The nanobody covers a largely helical surface of Immunity protein 53, where nonpolar side chains lie among charged and polar ones, and reaches onto neighbouring strand residues.

Target sequence: MDQALYSEVTLKYLIQNHIEFSENVDFKEDKSFECSVKSMSGNRFLWISTYDLEITIGFENSEKECDWHFHIGSSGGNNQHEELKELTKELNKILSNEQVFILENDKYIPFDKNERSAVKENKKLFVWGEI

Starting nanobody: QVKLEESGGGLVQAGGSLRLSCAASERLSSNSFVAWFRQAPGAEREFVAVISWSDGDAYYADSVKGRFTISRDNAKVTVYLQMNNLKREDTAVYFCAVFEFYSSSNTFGLDKYWGQGTQVTVSS

Folding the sequences together gives this model.
């Protein structure tokens, strides 16, 4: 189990593909890291973590209150290549304004715009570039 | 501590070319990346290009793809930014940055070193 190598490979990937994440990196004692980019308005951060050999991404506000997060893998680092491919897919969806969010109770929640739900018809939809 | 010296900036007409250089004061590890950023007056600093020190793989901001080329000379510990077909919006102070990873049984981290910048001015 090599947390430092897992973190290094992940952060090198981010520098090569999404260098904006290198501007705000917090290195932890367990050799994981957290990094983030700020939204246009500054009211949210898109953050990434390598805690416990797992890539996690999500939104948080300036008070570190989480809107949402999800885990890209939990294999103990055995499938990091596949995890990085999935990370790329999710980051590109968000950063290109393809991923849609719905604002509920002061939280931006990922919403699949191809999903039909009568409950969602009256909600304003947002993309990363509007947050 | 790595010291970076940029050179090659100046005044150039639109459609012209410049080559920027970034010389490092000491050898870079294979775990290093060297990048160019730029900052126009009143704007936030923005990414331009990055090169992996170990294998020379390069990545570019969309705004400069096809016009700018980043390259390296390992022996001179120098990174270049060849800027062709310059546009007025390319006017900025250009900064070189080195990103150097370190990892041991006790620590993992990233050191960032910045140059002082070189002015590029593209006139119409």

All structures and outcomes described here are computed, and none is measured. Numbering runs sequentially along each chain, and every swap is in the binder. The baseline is the best design so far, initially the starting nanobody.

## Design 1: N31→T + Y59→L + F99→H + G109→S

N31 hydrogen-bonds to target E8 and K12, Y59 rests on target Q16, F99 covers target I15, I19 and S22, and G109 grazes target F27. The design ranks far worse. No reliable pose emerges; polar histidine may suit the two isoleucines poorly, but its effect is not isolated.

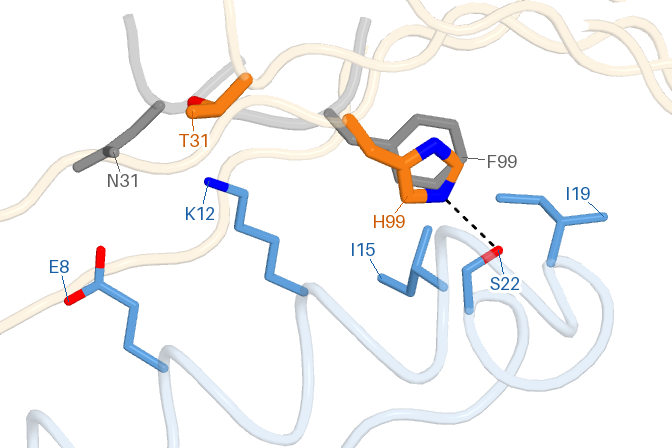
F99→H and N31→T (old side chains gray, new orange) beside target E8, K12, I15, I19 and S22 (blue). Here and below, any dashes link polar atoms that lie close in one sampled model; the discussion ignores those that don't recur across predictions.

## Design 2: F33→L

Binder F33, in CDR1, lies against target K12, I15 and Q16. Leucine is predicted to improve binding greatly, and this design becomes the baseline. L33 keeps the same partners, while binder S52, Y59 and S103 gain contacts with target K12, N17 and A4, respectively, and some others lapse. The smaller side chain may let the surrounding loops settle differently.

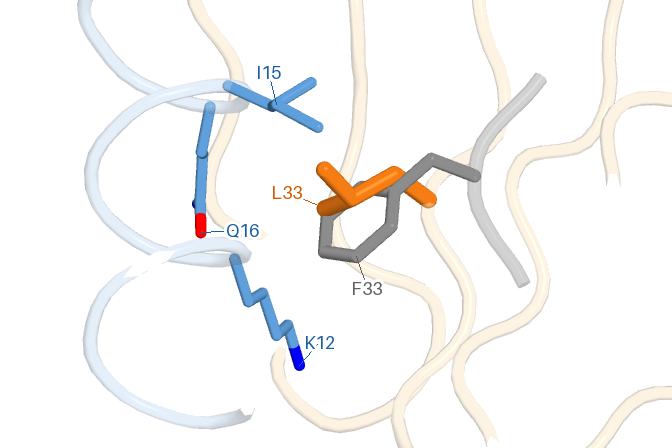
F33→L beside target K12, I15 and Q16.

## Design 3: Y59→Q + S105→V + T107→I + G109→M

Y59, in CDR2, contacts target Q16 and N17. In CDR3, S105 makes a backbone hydrogen bond to target K31, while T107 and G109 only skim the surface. The design ranks level with the baseline, which stays. Q59 loses target N17 and V105 keeps the backbone bond, suggesting that these side chains have some latitude.

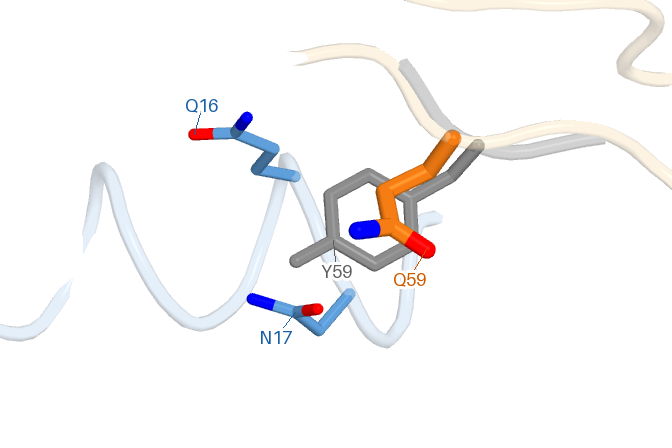
Y59→Q beside target Q16 and N17.

## Design 4: F101→K

F101, in CDR3, sits against target E8, L11, K12 and I15. Lysine is predicted to impair binding severely. The model cannot place the binder confidently, probably because a positive charge suits neither the nonpolar patch nor nearby target K12.

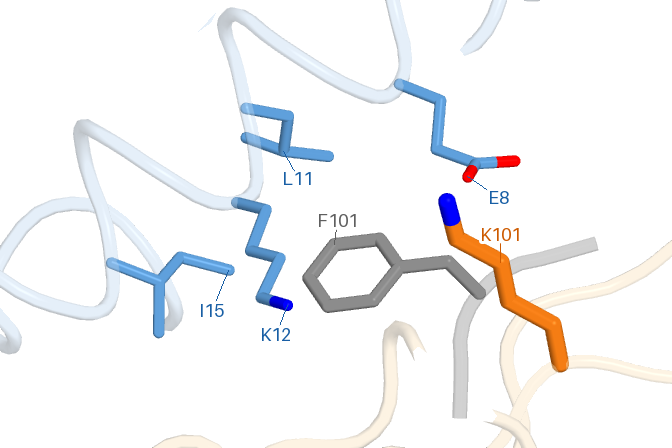
F101→K, overlaid on the baseline pose, with target E8, L11, K12 and I15.

## Design 5: G109→R

G109 makes only glancing contact with target F27. The ranking hardly moves, and the swap is not kept. Arginine likewise only brushes that ring, so the position seems peripheral.

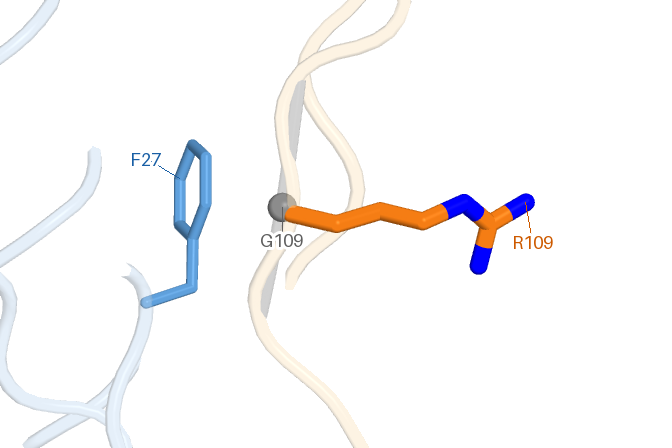
G109→R beside target F27.

## Design 6: Y59→S + F101→W + Y102→Q + N106→G

Y59 touches target Q16 and N17, and F101 the patch around target L11 and I15; Y102 and N106 graze target E8 and K31, respectively. This combination ranks worse. W101 loses target I15, S59 bonds to the target Q16 backbone, and Q102 and G106 make no lasting contact. Tryptophan may be too bulky, though any of the swaps could contribute.

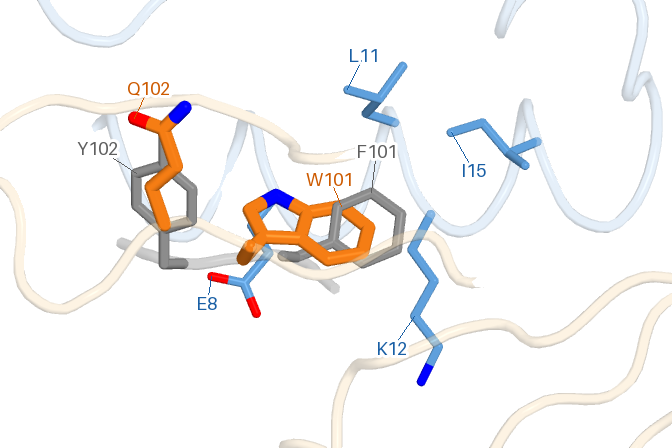
F101→W and Y102→Q beside target E8, L11, K12 and I15.

## Design 7: F99→Y

F99, in CDR3, covers target I15, I19 and S22. Predicted binding is essentially unchanged, and the baseline stands. Tyrosine preserves those contacts, presumably through its similar ring, and binder K112 gains a salt bridge to target E23.

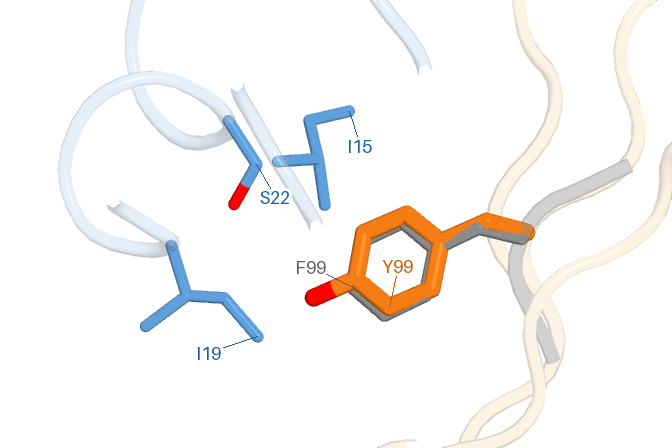
F99→Y beside target I15, I19 and S22.

## Design 8: F99→Q + F101→H + S103→F + F108→A

F99 and F101 share target I15, S103 contacts target A4 and E8, and F108 spans target A4, S7, E8, L11, F27, K31 and F33. The result ranks far worse. It has no dependable pose, plausibly because CDR3 gives up so much of its nonpolar packing at once.

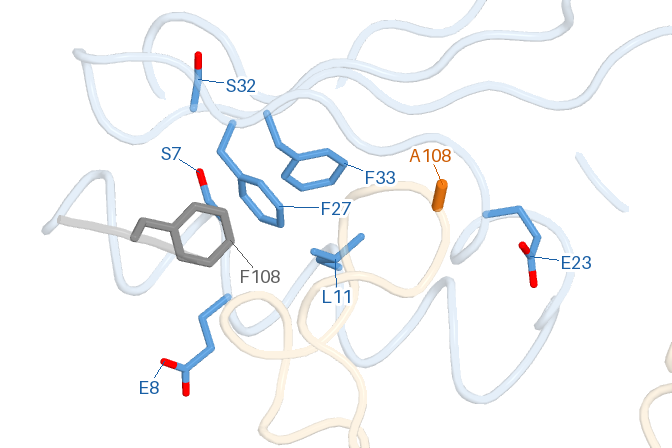
F108→A, overlaid on the baseline pose, with target S7, E8, L11, E23, F27, S32 and F33.

## Design 9: N31→D + S52→N + Y102→D + F108→L

N31 and S52 hydrogen-bond to target E8 and K12, respectively; Y102 skims target E8, and F108 bridges helix and strands. Together the swaps are predicted to impair binding. D31 places a negative charge near target E8, and L108 no longer reaches target A4 or L11. Repulsion and reduced packing may outweigh the added bond from N52 to target Q16.

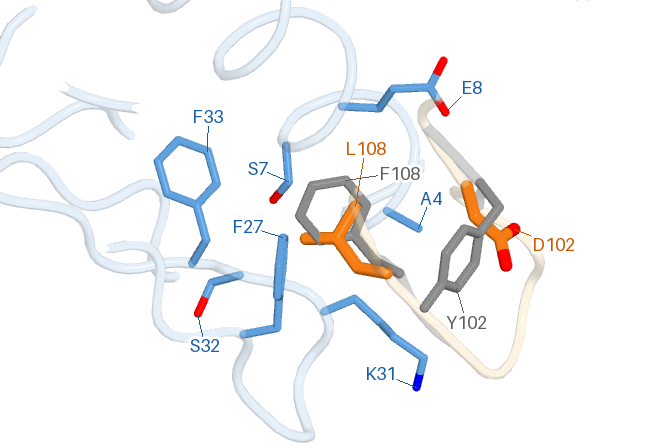
F108→L and Y102→D beside target A4, S7, E8, F27, K31, S32 and F33.

## Design 10: L33→F + A58→T + F99→Y

L33 touches target K12, I15 and Q16, A58 in CDR2 has no stable partner, and F99 covers target I15, I19 and S22. The design ranks worse. Binder N31 regains target K12, but binder S52 and S103 lose the contacts acquired in design 2. Since F99→Y alone is neutral, the returning phenylalanine is the likeliest cause, although T58 cannot be excluded.

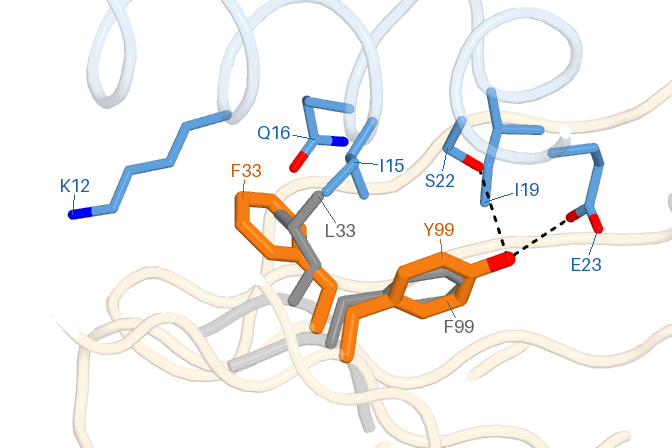
F99→Y and L33→F beside target K12, I15, Q16, I19, S22 and E23.

## Design 11: N31→S + S52→I + L110→A + D111→Y

N31 and S52 bond to target E8 and K12, respectively; in CDR3, L110 leans on target F27 and D111 has no regular partner. A large impairment of binding is predicted. Without a trustworthy pose, lost hydrogen bonds and poorer cover of target F27 remain conjectures.

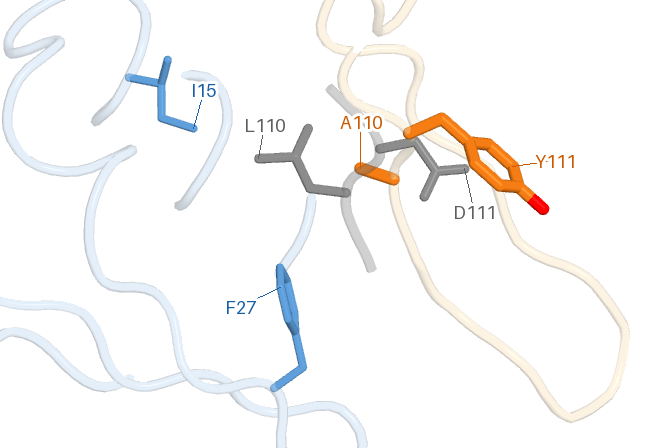
L110→A and D111→Y, overlaid on the baseline pose, with target I15 and F27.

## Design 12: L33→F + S52→N + F101→I

L33 meets target K12, I15 and Q16, S52 bonds to target K12, and F101 covers target E8, L11, K12 and I15. The design ranks better and becomes the baseline. I101 releases target E8 but keeps the rest, N52 only grazes target Q16, and binder N31 and L110 regain target K12 and I15, respectively. The contrast with design 10 suggests that binder F33 fits better alongside a compact residue at 101, though N52 may also matter.

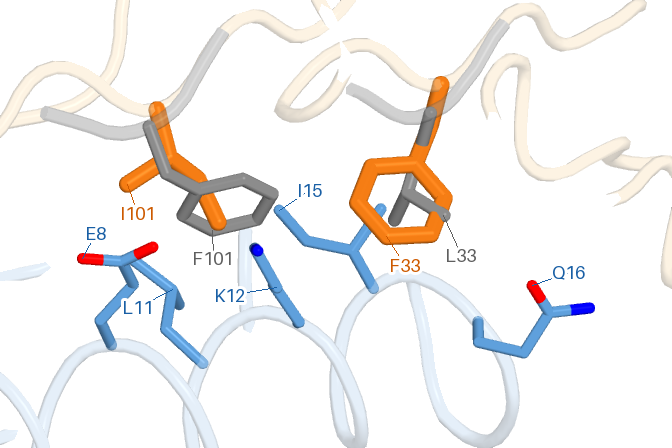
F101→I and L33→F beside target E8, L11, K12, I15 and Q16.

## Design 13: G109→R

In the new baseline, G109 still just brushes target F27. Arginine ranks about the same and is not retained. Its own contact stays marginal, again suggesting an edge position, while binder F108 picks up target L11.

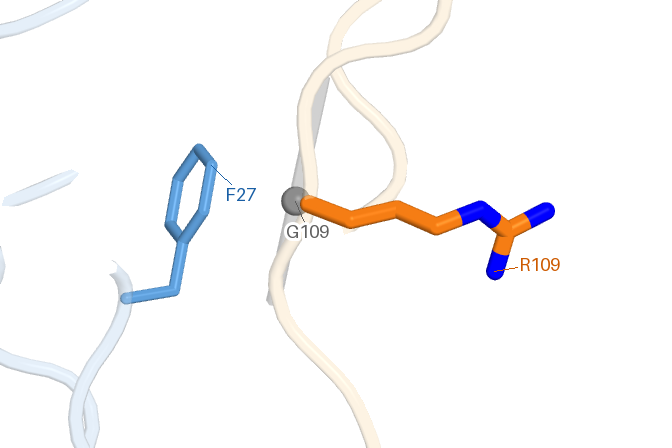
G109→R near target F27.

## Design 14: S104→T

S104, in CDR3, lightly touches target K31. Predicted binding barely changes, so serine stays. T104 has no persistent contact, which probably explains why the extra methyl matters little.

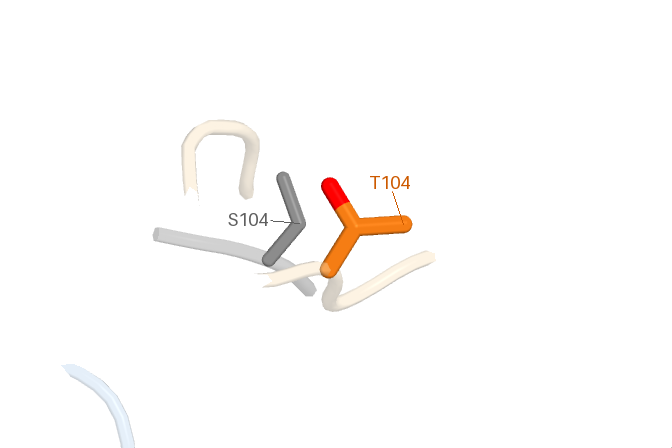
S104→T, with no target residue close enough to draw.

## Design 15: F33→G + Y59→N + K112→F

Binder F33 covers target K12, I15 and Q16, Y59 rests on target N17, and K112 bonds to the backbone of target S22 and E23. This design ranks far worse. G33 falls out of contact, N59 bonds to the target Q16 backbone, and F112 merely rests against target S22. A gap over the helix and the loss of lysine's bonds are both plausible causes.

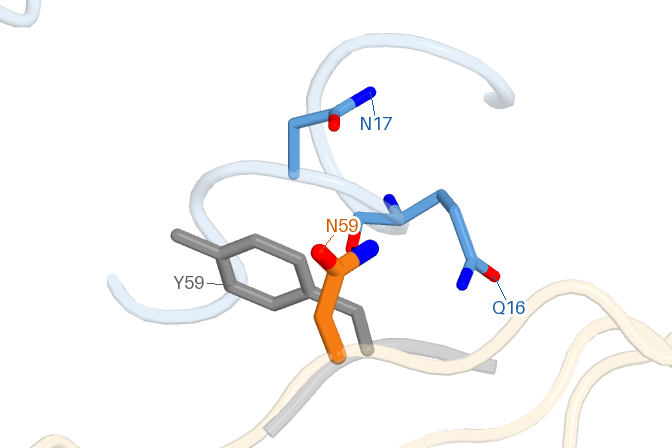
Y59→N beside target Q16 and N17.

## Design 16: S54→D + F99→Y + S103→T + G109→R

S54, in CDR2, has no steady partner, F99 covers target I15, I19 and S22, S103 skims target A4 and E8, and G109 grazes target F27. The set is predicted to improve binding and is kept. Y99 and T103 hydrogen-bond to target E23 and E8, respectively, and binder K112 forms a salt bridge with target E23; D54 and R109 add no firm contact. The new polar bonds may explain the gain, but no single swap can be credited.

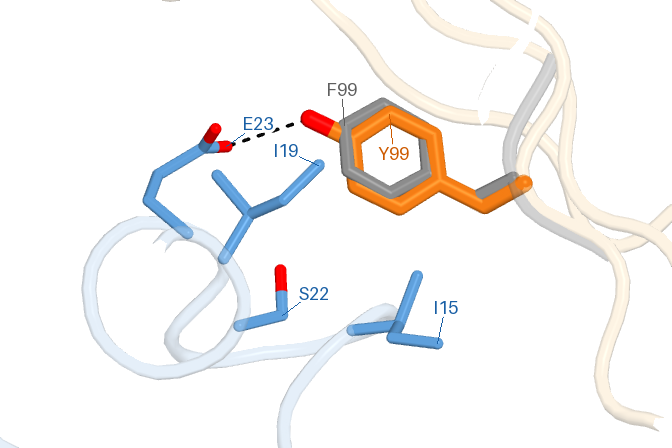
F99→Y beside target I15, I19, S22 and E23.

## What the target wants

Design 16 is the overall best and ranks far better than the start. It carries S52→N + S54→D + F99→Y + F101→I + S103→T + G109→R.

Final nanobody: QVKLEESGGGLVQAGGSLRLSCAASERLSSNSFVAWFRQAPGAEREFVAVINWDDGDAYYADSVKGRFTISRDNAKVTVYLQMNNLKREDTAVYFCAVYEIYTSSNTFRLDKYWGQGTQVTVSS

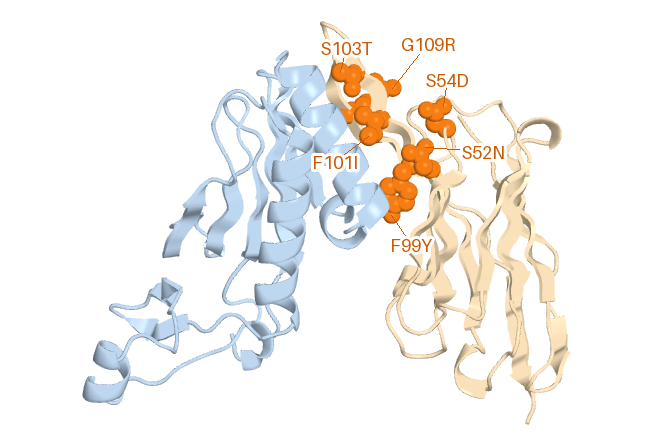
The final complex, with the target pale blue, the binder pale orange and side chains that differ from the start as orange spheres.

The predictions favor nonpolar cover over target L11, I15, I19 and F27. In the binder, that means phenylalanine or tyrosine at 99, F108 and L110, with framework F37 and F47 against target I19. Binder positions 33 and 101 appear best chosen together: leucine with phenylalanine or, in the best design, phenylalanine with isoleucine alongside N52. Around this core, they favor hydrogen bonding from binder N31 and T103 to target E8, and from Y99 and K112 to target E23. Binder positions 104 and 109 tolerate the swaps tested alone.

The clearest thing to avoid is lysine at binder position 101. Combined swaps also argue, less directly, against tryptophan there, an acid at 31, glycine at 33, histidine or glutamine at 99, and smaller side chains at 108 or 110.